Fitting an antibody to a helical face of PqqD

How can a binder grip a surface where small hydrophobic patches lie among acidic side chains? Covering the patches is favourable, but carboxylates are costly to pull out of water. This site on coenzyme PQQ synthesis protein D (PqqD) from Desulfobulbaceae poses that problem along a helix and the nearby N-terminal segment. The binder is an antibody Fv, and every verdict on its binding comes from computed assessments of predicted structures, with nothing measured.

Target sequence: MNIKIKLNSIYRQADNIVTRKVMDETLLVPISGDLASMDELYTLNDTGAFIWQALDGTRTLAEIGKQLEQEYDTPLEAIEVDMLEIMSGLAGAGLIDGEA

Starting design: VH: EVQLQESGPSLVKPSQTLSLTCSVTGDSISDYLWSWIRKFPGNKLEYMGYIYSEDYTYYHPSLKSRISITRDTSKNQYYLQLNSVTTEDTATYYCASYFLDVWGAGTTVTVSS VL: DIVLTQSPATLSVTPGDSVSLSCRASQSVFRKLHWYQQKSHESPRLLIKYVSQLESGIPSRFSGSGSGTDFTLSINSVETEDFGMYFCQQSQKLPATFGGGTKLEIK

Co-folded model of the target and the binder:
């Protein structure tokens, strides 16, 4: 849970998290373990959902960021700052594992 | 382990420019965000801004006209420059990682005639 | 700017007491509320991030709760090393802002 987010590191989704699309947001729903006792659900916008789906333990955040740059035509530095924010929030909520 | 240490003058005259250095050891400053914070007499903390790259910085709106945060990745250092200081800029200045989980020791700067 | 209001300003206790420190935000910061300890002549030390997540190396007698605009830091059985200043900080909206602090002192 005390993961420091680095662009050149590889991350993956924590076990037992499913997603649900509700309107324009993606909800992360823990289905077992300590996270299932949380009284608040974690929500992601479209960028966060894209990053979440890419967290399969095979790519660095830097590589995911370049993919986002290609798909959304947004400057890479802005994407990288957003990724550090989103990933820090996911790490703080215990929803990711680092350096798989 | 990442460590940060501030350096610079402890006394600056009004209207001059305050210049501070943060030296970072234990990790590269590249590809991450690095902050400056200050603590006024009376325990008020103020977030001053961050640097991600030469072209990507953030500055507190109240400071935007007179603050500059820069870096030198070859020295693994980043810098604070605050122009046109007044006695109200007297504070302890800290450098810190972006998420404020690692702080330097702080350096006290007095602005006085 | 989001204003964080901490109360009480000073809390005088005997070691072994349990205490609660309040932080109230002028608008919702959701769960992006963090707690710091600062002892005399030291830099701030992160205790709790995202309301309730204990930073590595912080004793389990510290805990946090709340959401939205109303947050609490609790210390179960205060120890002598716990005396000092405590600040809350929000990261929901730039600029990041800090509360005015609560001084925890020996009675």
């Amino acid at each position: 849970m005390n993961i420091k987010i680095k662009l050149n590191s590889i991350y993956r989704q924590a076990d037992n998290i499913v997603t649900r699309k509700v309107m324009d947001e993606t909800l992360l729903v823990p289905i077992s373990g300590d996270l299932a006792s949380m009284d608040e659900l974690y929500t992601l916008n479209d960028t966060g959902a894209f990053i979440w789906q890419a967290l399969d333990g095979t790519r660095t955040l830097a590589e995911i960021g370049k993919q986002l740059e290609q798909e959304y035509d947004t400057p890479l530095e802005a994407i990288e700052v957003d990724m550090l924010e989103i990933m820090s929030g996911l790490a703080g909520a215990g929803l990711i594992d680092g350096e798989a | 382990e990442v460590q940060l240490q501030e350096s610079g003058p402890s006394l600056v005259k009004p209207s001059q420019t305050l210049s501070l250095t943060c030296s970072v050891t234990g990790d590269s400053i590249s590809d991450y965000l690095w902050s400056w914070i200050r603590k006024f007499p009376g325990n008020k903390l103020e977030y001053m801004g961050y640097i991600y790259s030469e072209d990507y910085t953030y500055y507190h709106p109240s400071l935007k006209s007179r603050i500059s945060i820069t870096r030198d990745t070859s020295k693994n250092q980043y810098y604070l420059q605050l122009n046109s200081v007044t006695t109200e800029d007297t504070a302890t200045y800290y450098c810190a990682s972006y998420f404020l989980d690692v702080w330097g020791a702080g350096t006290t700067v007095t602005v006085s005639s | 700017d989001i204003v964080l209001t901490q109360s009480p300003a000073t809390l005088s206790v005997t070691p072994g007491d349990s205490v609660s420190l309040s932080c109230r935000a002028s608008q919702s910061v959701f769960r992006k509320l963090h707690w710091y300890q600062q002892k005399s002549h030291e830099s701030p030390r992160l205790l709790i991030k995202y309301v309730s997540q204990l930073e590595s190396g912080i004793p389990s007698r510290f805990s946090g709760s709340g959401s939205g605009t109303d947050f609490t830091l609790s210390i179960n059985s205060v120890e002598t090393e716990d005396f000092g200043m405590y600040f809350c900080q929000q990261s929901q909206k730039l600029p990041a802002t800090f509360g005015g602090g609560t001084k925890l002192e020996i009675k």

HC and LC mark the binder's heavy and light chains, and residues without a prefix belong to the target. Numbering runs sequentially along each chain rather than following an antibody scheme. Each trial mutates the parent, meaning the best design so far, and is judged against it.

How does HC D31S + HC Y50K + LC R31N compare with the parent? It is predicted to underperform by a wide margin. In the parent, HC D31 rests against L7, HC Y50 grazes V81, and LC R31 forms a salt bridge with E40. The mutant cannot be placed reliably on the target, so there are no new contacts to read, and no single mutation can be blamed.

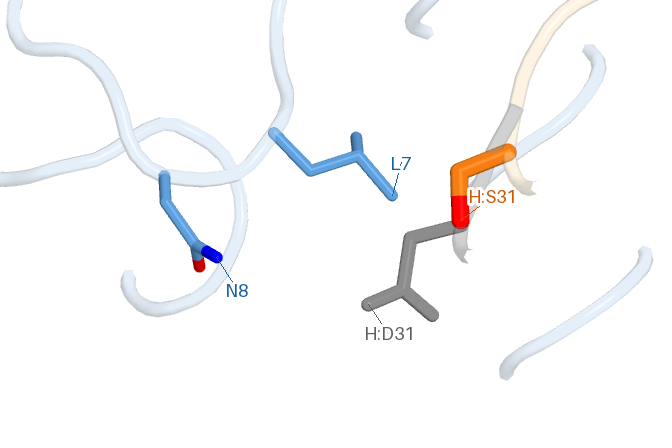
HC D31S near target L7 and N8, with the old side chain gray, the new one orange and target residues blue. The close-ups each come from a single predicted structure, whose polar contacts are dashed; only those that persist from model to model count as bonds in the text.

What is HC L33P likely to do to binding? The prediction is that it enhances it. The leucine lies against V81 and L84, whereas proline keeps only L84, and the hydrogen bond from HC S53 to E77 disappears. These losses do not explain a gain, though proline may stiffen the first HC loop in a useful shape. The mutation is carried forward.

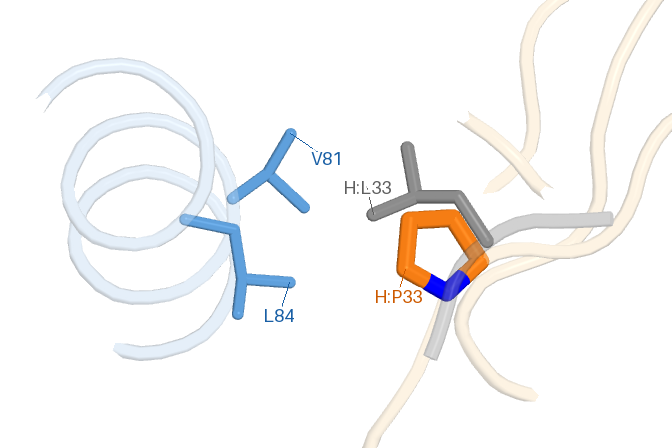
HC L33P with target V81 and L84.

Would you expect HC Y32R to loosen the binder's hold? Yes, the modelled hold loosens greatly. Arginine trades the tyrosine's packing against L84 for a hydrogen bond to the backbone of I5, and HC P33 loses L84 too. One polar bond seems poor compensation for uncovering a hydrophobic side chain. The tyrosine stays.

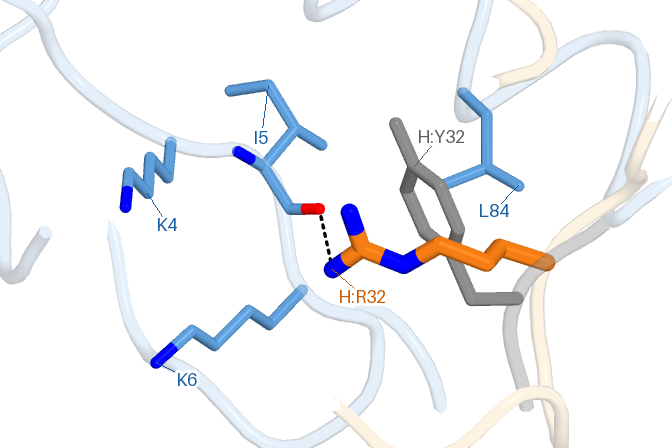
HC Y32R with target K4, I5, K6 and L84.

How is the thermodynamic favourability of binding affected by HC Y52K + LC R31T + LC S56L? It is predicted to fall steeply. HC Y52 lies across E77, E80 and V81 and hydrogen bonds to E80. The mutant sits differently on the target, with its lysine against I31 and bonded to the backbone of D15. LC T31 and LC L56 find no lasting partners, giving up the E40 salt bridge and a faint touch on N2, respectively. Losing the aromatic ring may drive the shift, but this trial cannot separate the mutations, and all are dropped.

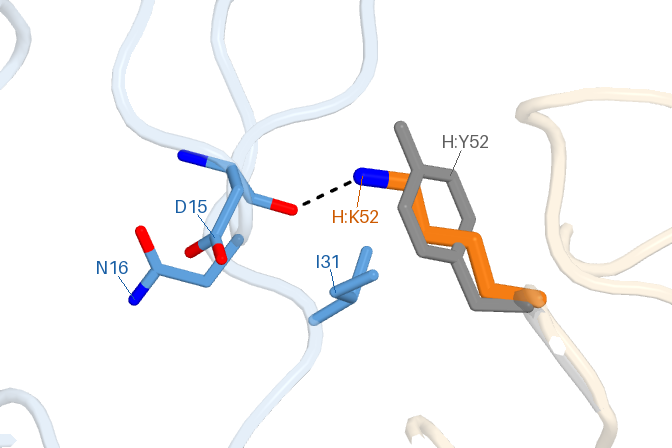
HC Y52K with target D15, N16 and I31, the old binder overlaid on the new pose.

How does LC Q53V measure up against the parent? It probably outperforms it. Glutamine lies against G92 and hydrogen bonds to its backbone. Valine keeps only the packing, while LC Y50 gains contact with S88. Glycine leaves an open patch on a helix, which a compact nonpolar side chain may cover more snugly. The valine joins the parent.

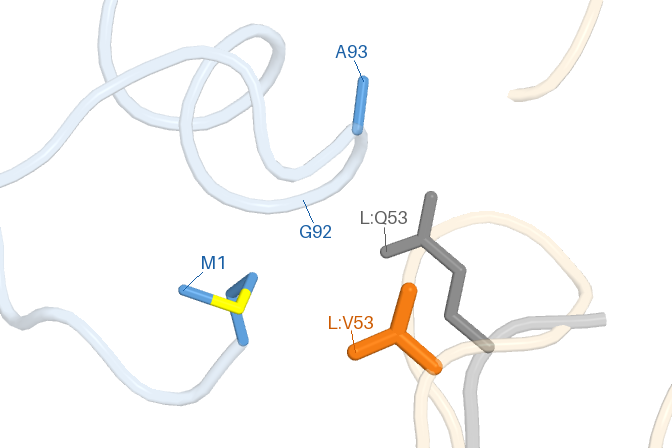
LC Q53V with target M1, G92 and A93.

What is LC L94K likely to do to binding? Next to nothing is predicted. Leucine has no consistent contact, and lysine only brushes E85. The opposite charges presumably meet too loosely to matter, and the parent stands.

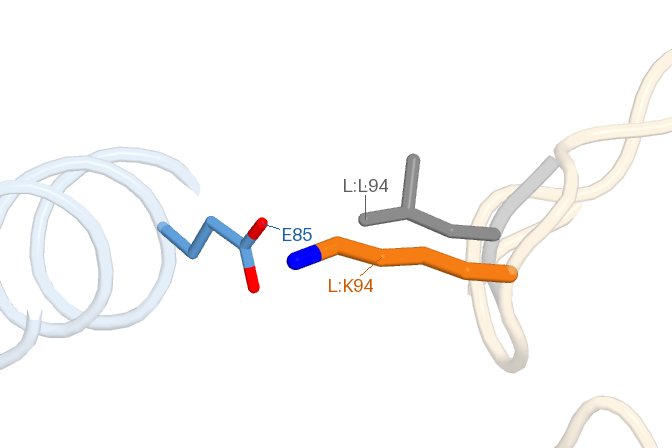
LC L94K with target E85.

Would you expect HC S53D to weaken the grip on the target? Yes, the predicted grip weakens. Serine just reaches E77, and aspartate puts a negative charge beside that glutamate. HC D55 now sits close to E77 as well, making repulsion the likely cause. Serine is retained.

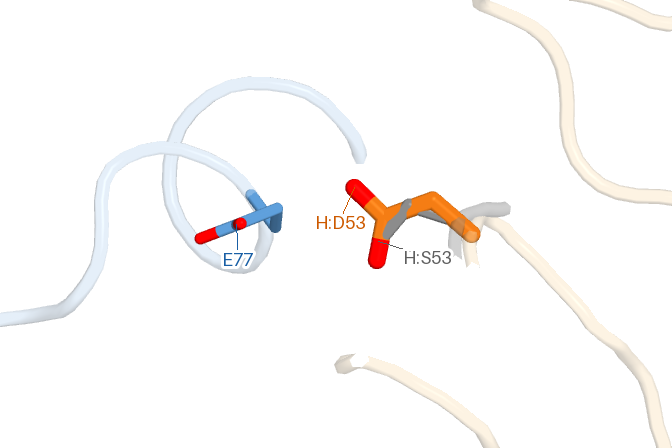
HC S53D with target E77.

Does LC E55P make binding more or less favourable? Less favourable, as computed. Both residues only skim N2, and LC R31 even gains packing against E40, so the contacts leave the decline unexplained. Proline's constrained backbone may suit this loop poorly, and it is not kept.

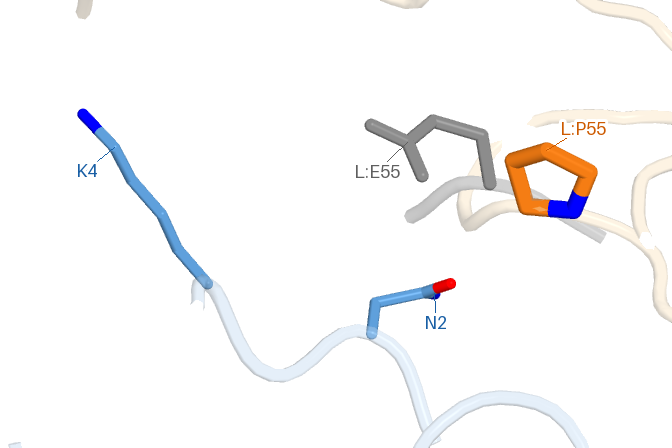
LC E55P with target N2 and K4.

How does HC Y32T + LC E55S + LC S56N fare against the parent? It probably underperforms. HC T32 still meets L84, and LC S55 remains at the fringe of N2. LC N56 rests against N2 but lacks the backbone hydrogen bond that LC S56 makes there, and HC F99 loses contact with E85. Either loss could contribute, and the mutations are discarded together.

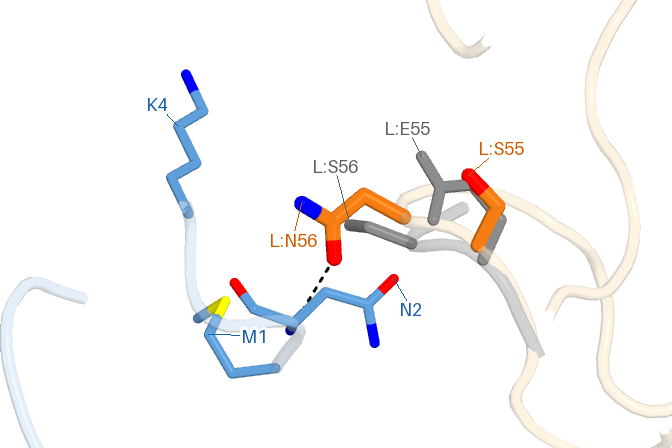
LC S56N and LC E55S with target M1, N2 and K4.

What would LC S52K do to binding? Predicted binding stays about level. Neither serine nor lysine engages the target steadily, so the added charge probably remains in water. The parent is unchanged.

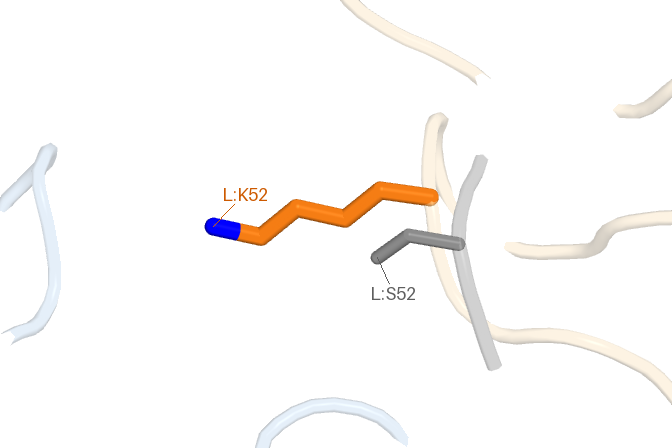
LC S52K, with no target residue near enough to draw.

Would you expect LC Y50Q to loosen the hold? No, the modelled hold is about the same. Tyrosine hydrogen bonds to S88 and covers S88 and G89, while glutamine bonds to the backbone of S88 without that packing. A polar contact may be enough here, but with no gain the tyrosine remains.

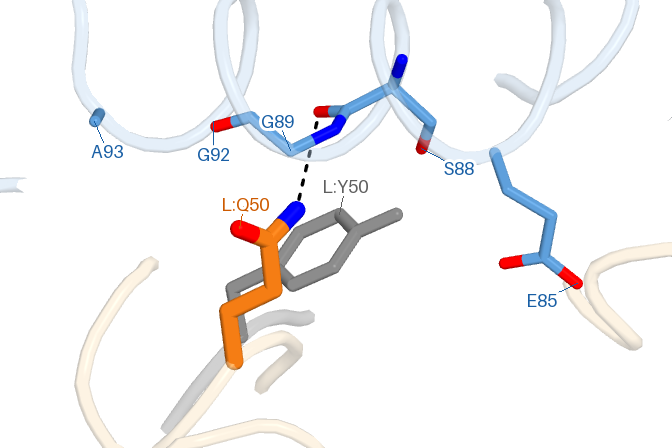
LC Y50Q with target E85, S88, G89, G92 and A93.

How does the favourability of binding respond to LC L54M? It is computed to be essentially unaffected. A glancing contact with N2 becomes a hydrogen bond from the binder's backbone. Such a bond needs no particular side chain, which may be why methionine offers no advantage. It is not adopted.

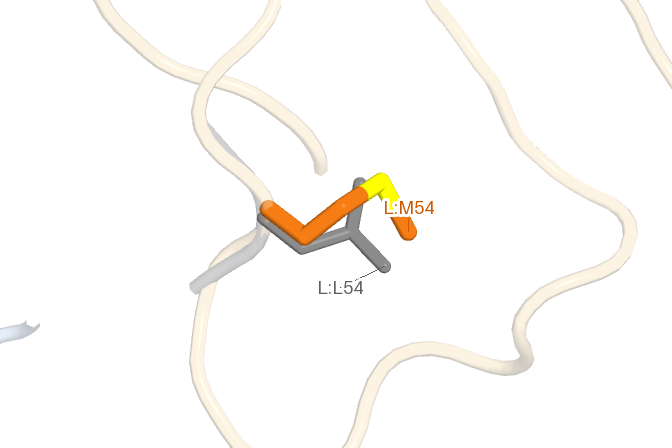
LC L54M, with no target residue close enough to show.

Where does LC L94D stand relative to the parent? It probably matches it. Aspartate, like leucine, finds no regular partner on the target. With both charges now tolerated, this position appears peripheral, and leucine stays.

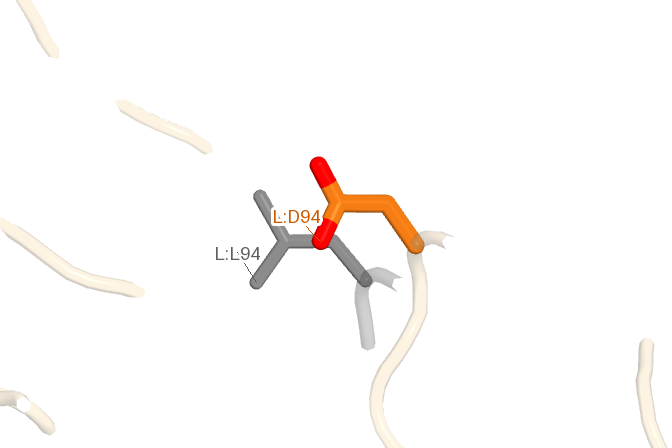
LC L94D, with no target residue within drawing range.

What is HC Y98F + LC S52K + LC S56D likely to do to binding? It is predicted to enhance it. Without the hydroxyl, HC F98 gives up a hydrogen bond to E85 but still lies against it and also reaches V81. LC D56 stays against N2, with a new hydrogen bond replacing the one from serine's backbone, and LC K52 remains unengaged. Elsewhere, HC S53 regains its bond to E77, and LC R31 settles against E40 and bonds to its backbone. Since LC S52K alone changes little, the other two mutations are the likelier contributors, though neither is tested alone. All three are carried forward.

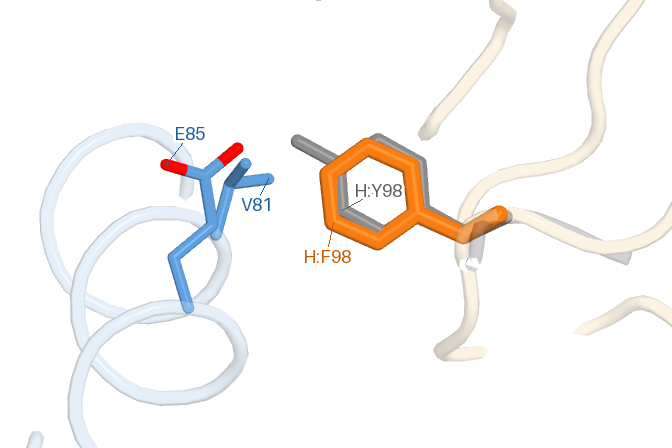
HC Y98F with target V81 and E85.

Would you expect LC R31E to slacken the binder's grip? No, the predicted grip hardly changes. Glutamate loses the arginine's packing and hydrogen bond at E40 and merely grazes Y42, while LC Y50 loses contact with G92. This edge of the interface seems to contribute less than its contacts suggest. The parent keeps its arginine.

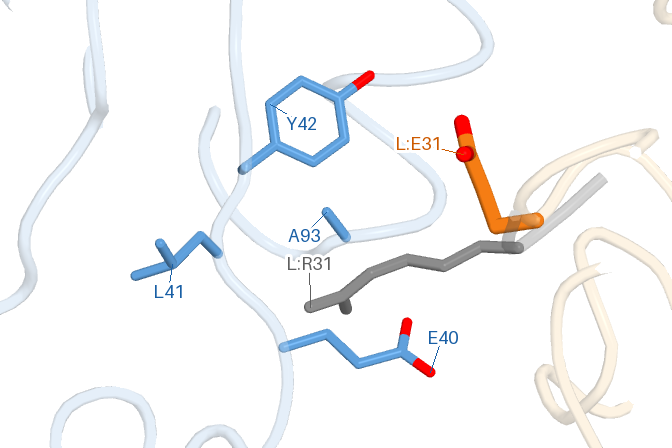
LC R31E with target E40, L41, Y42 and A93.

What happens to the favourability of binding with HC P33L + HC Y52R + LC Y50M? It is predicted to drop sharply. In the parent these positions span the helix, with HC Y52 on E77, E80 and V81, HC P33 on L84, and LC Y50 on S88, G89 and G92. No trustworthy arrangement emerges for the mutant. It reverses an earlier gain and removes two aromatic rings, but the share of each is unknown, and none is kept.

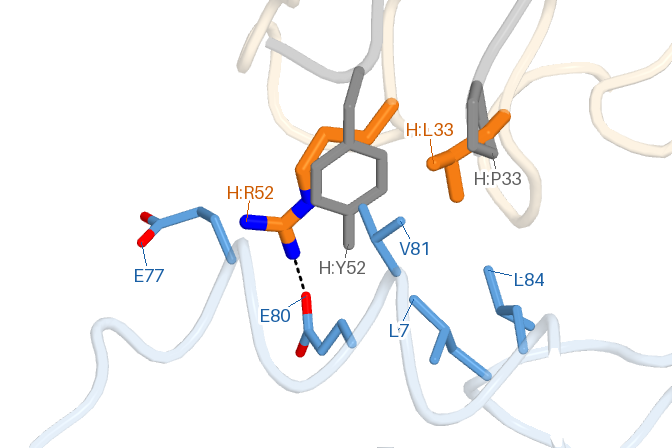
HC Y52R and HC P33L with target L7, E77, E80, V81 and L84.

How does HC F99S compare with the parent? It probably falls short. Phenylalanine spreads over L84, E85 and S88, whereas serine makes no lasting contact. HC Y32 also leaves L84, and LC R31 moves from E40 to Y42. HC P33 picks up V81, but that apparently cannot replace the ring's broad coverage. Phenylalanine stays.

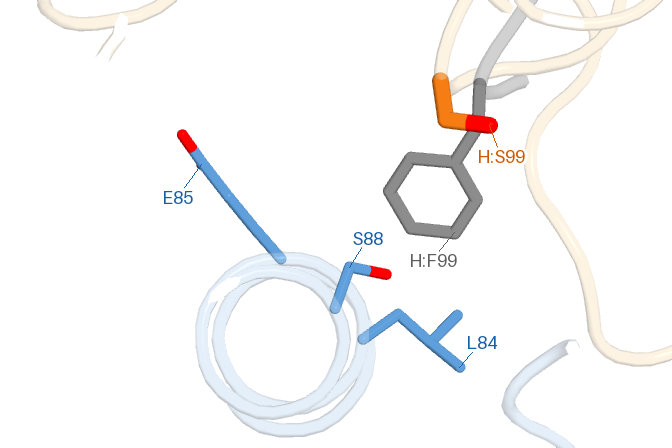
HC F99S with target L84, E85 and S88.

The best design overall carries HC L33P + HC Y98F + LC S52K + LC Q53V + LC S56D. It is predicted to bind far better than the starting design, and its interface is modelled with confidence.

Final design: VH: EVQLQESGPSLVKPSQTLSLTCSVTGDSISDYPWSWIRKFPGNKLEYMGYIYSEDYTYYHPSLKSRISITRDTSKNQYYLQLNSVTTEDTATYYCASFFLDVWGAGTTVTVSS VL: DIVLTQSPATLSVTPGDSVSLSCRASQSVFRKLHWYQQKSHESPRLLIKYVKVLEDGIPSRFSGSGSGTDFTLSINSVETEDFGMYFCQQSQKLPATFGGGTKLEIK

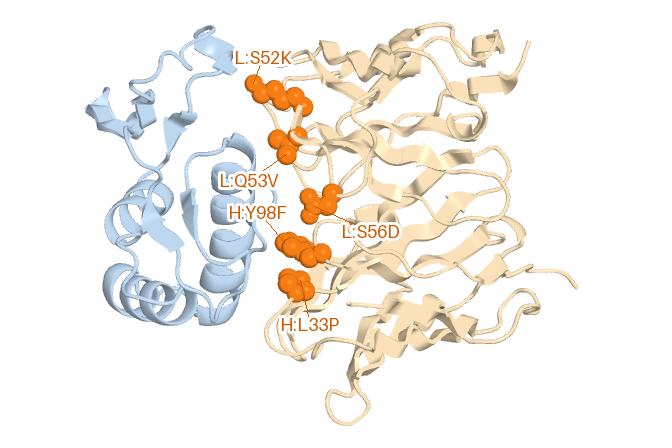
The whole final complex, with the target pale blue, the binder pale orange and side chains that differ from the start as orange spheres.

For this target, the predictions favour aromatic cover along the helix. HC Y52 and HC Y56 lie over the stretch from E77 to V81, HC F98 and HC F99 continue from V81 to S88, and HC Y32 joins HC P33 on L84. Single mutations support tyrosine at HC 32, proline at HC 33 and phenylalanine at HC 99. The case for HC Y52 and HC F98 rests on combined mutations, and that for HC Y56 on contacts alone.

Around this core, the favoured design has a compact nonpolar residue at LC 53 over G92, a hydrogen bonding partner for S88 at LC 50, and a small neutral residue at HC 53 beside E77. It holds the target's N-terminal segment through hydrogen bonds from LC K49, LC D56 and the backbone of LC L54 to N2, plus a salt bridge from HC D101 to K4. Charge changes at LC 31, LC 52 and LC 94 matter little on their own. The predictions argue against adding negative charge beside E77, placing proline at LC 55, or exchanging the central HC rings for small or positively charged side chains, however inviting the target's glutamates look.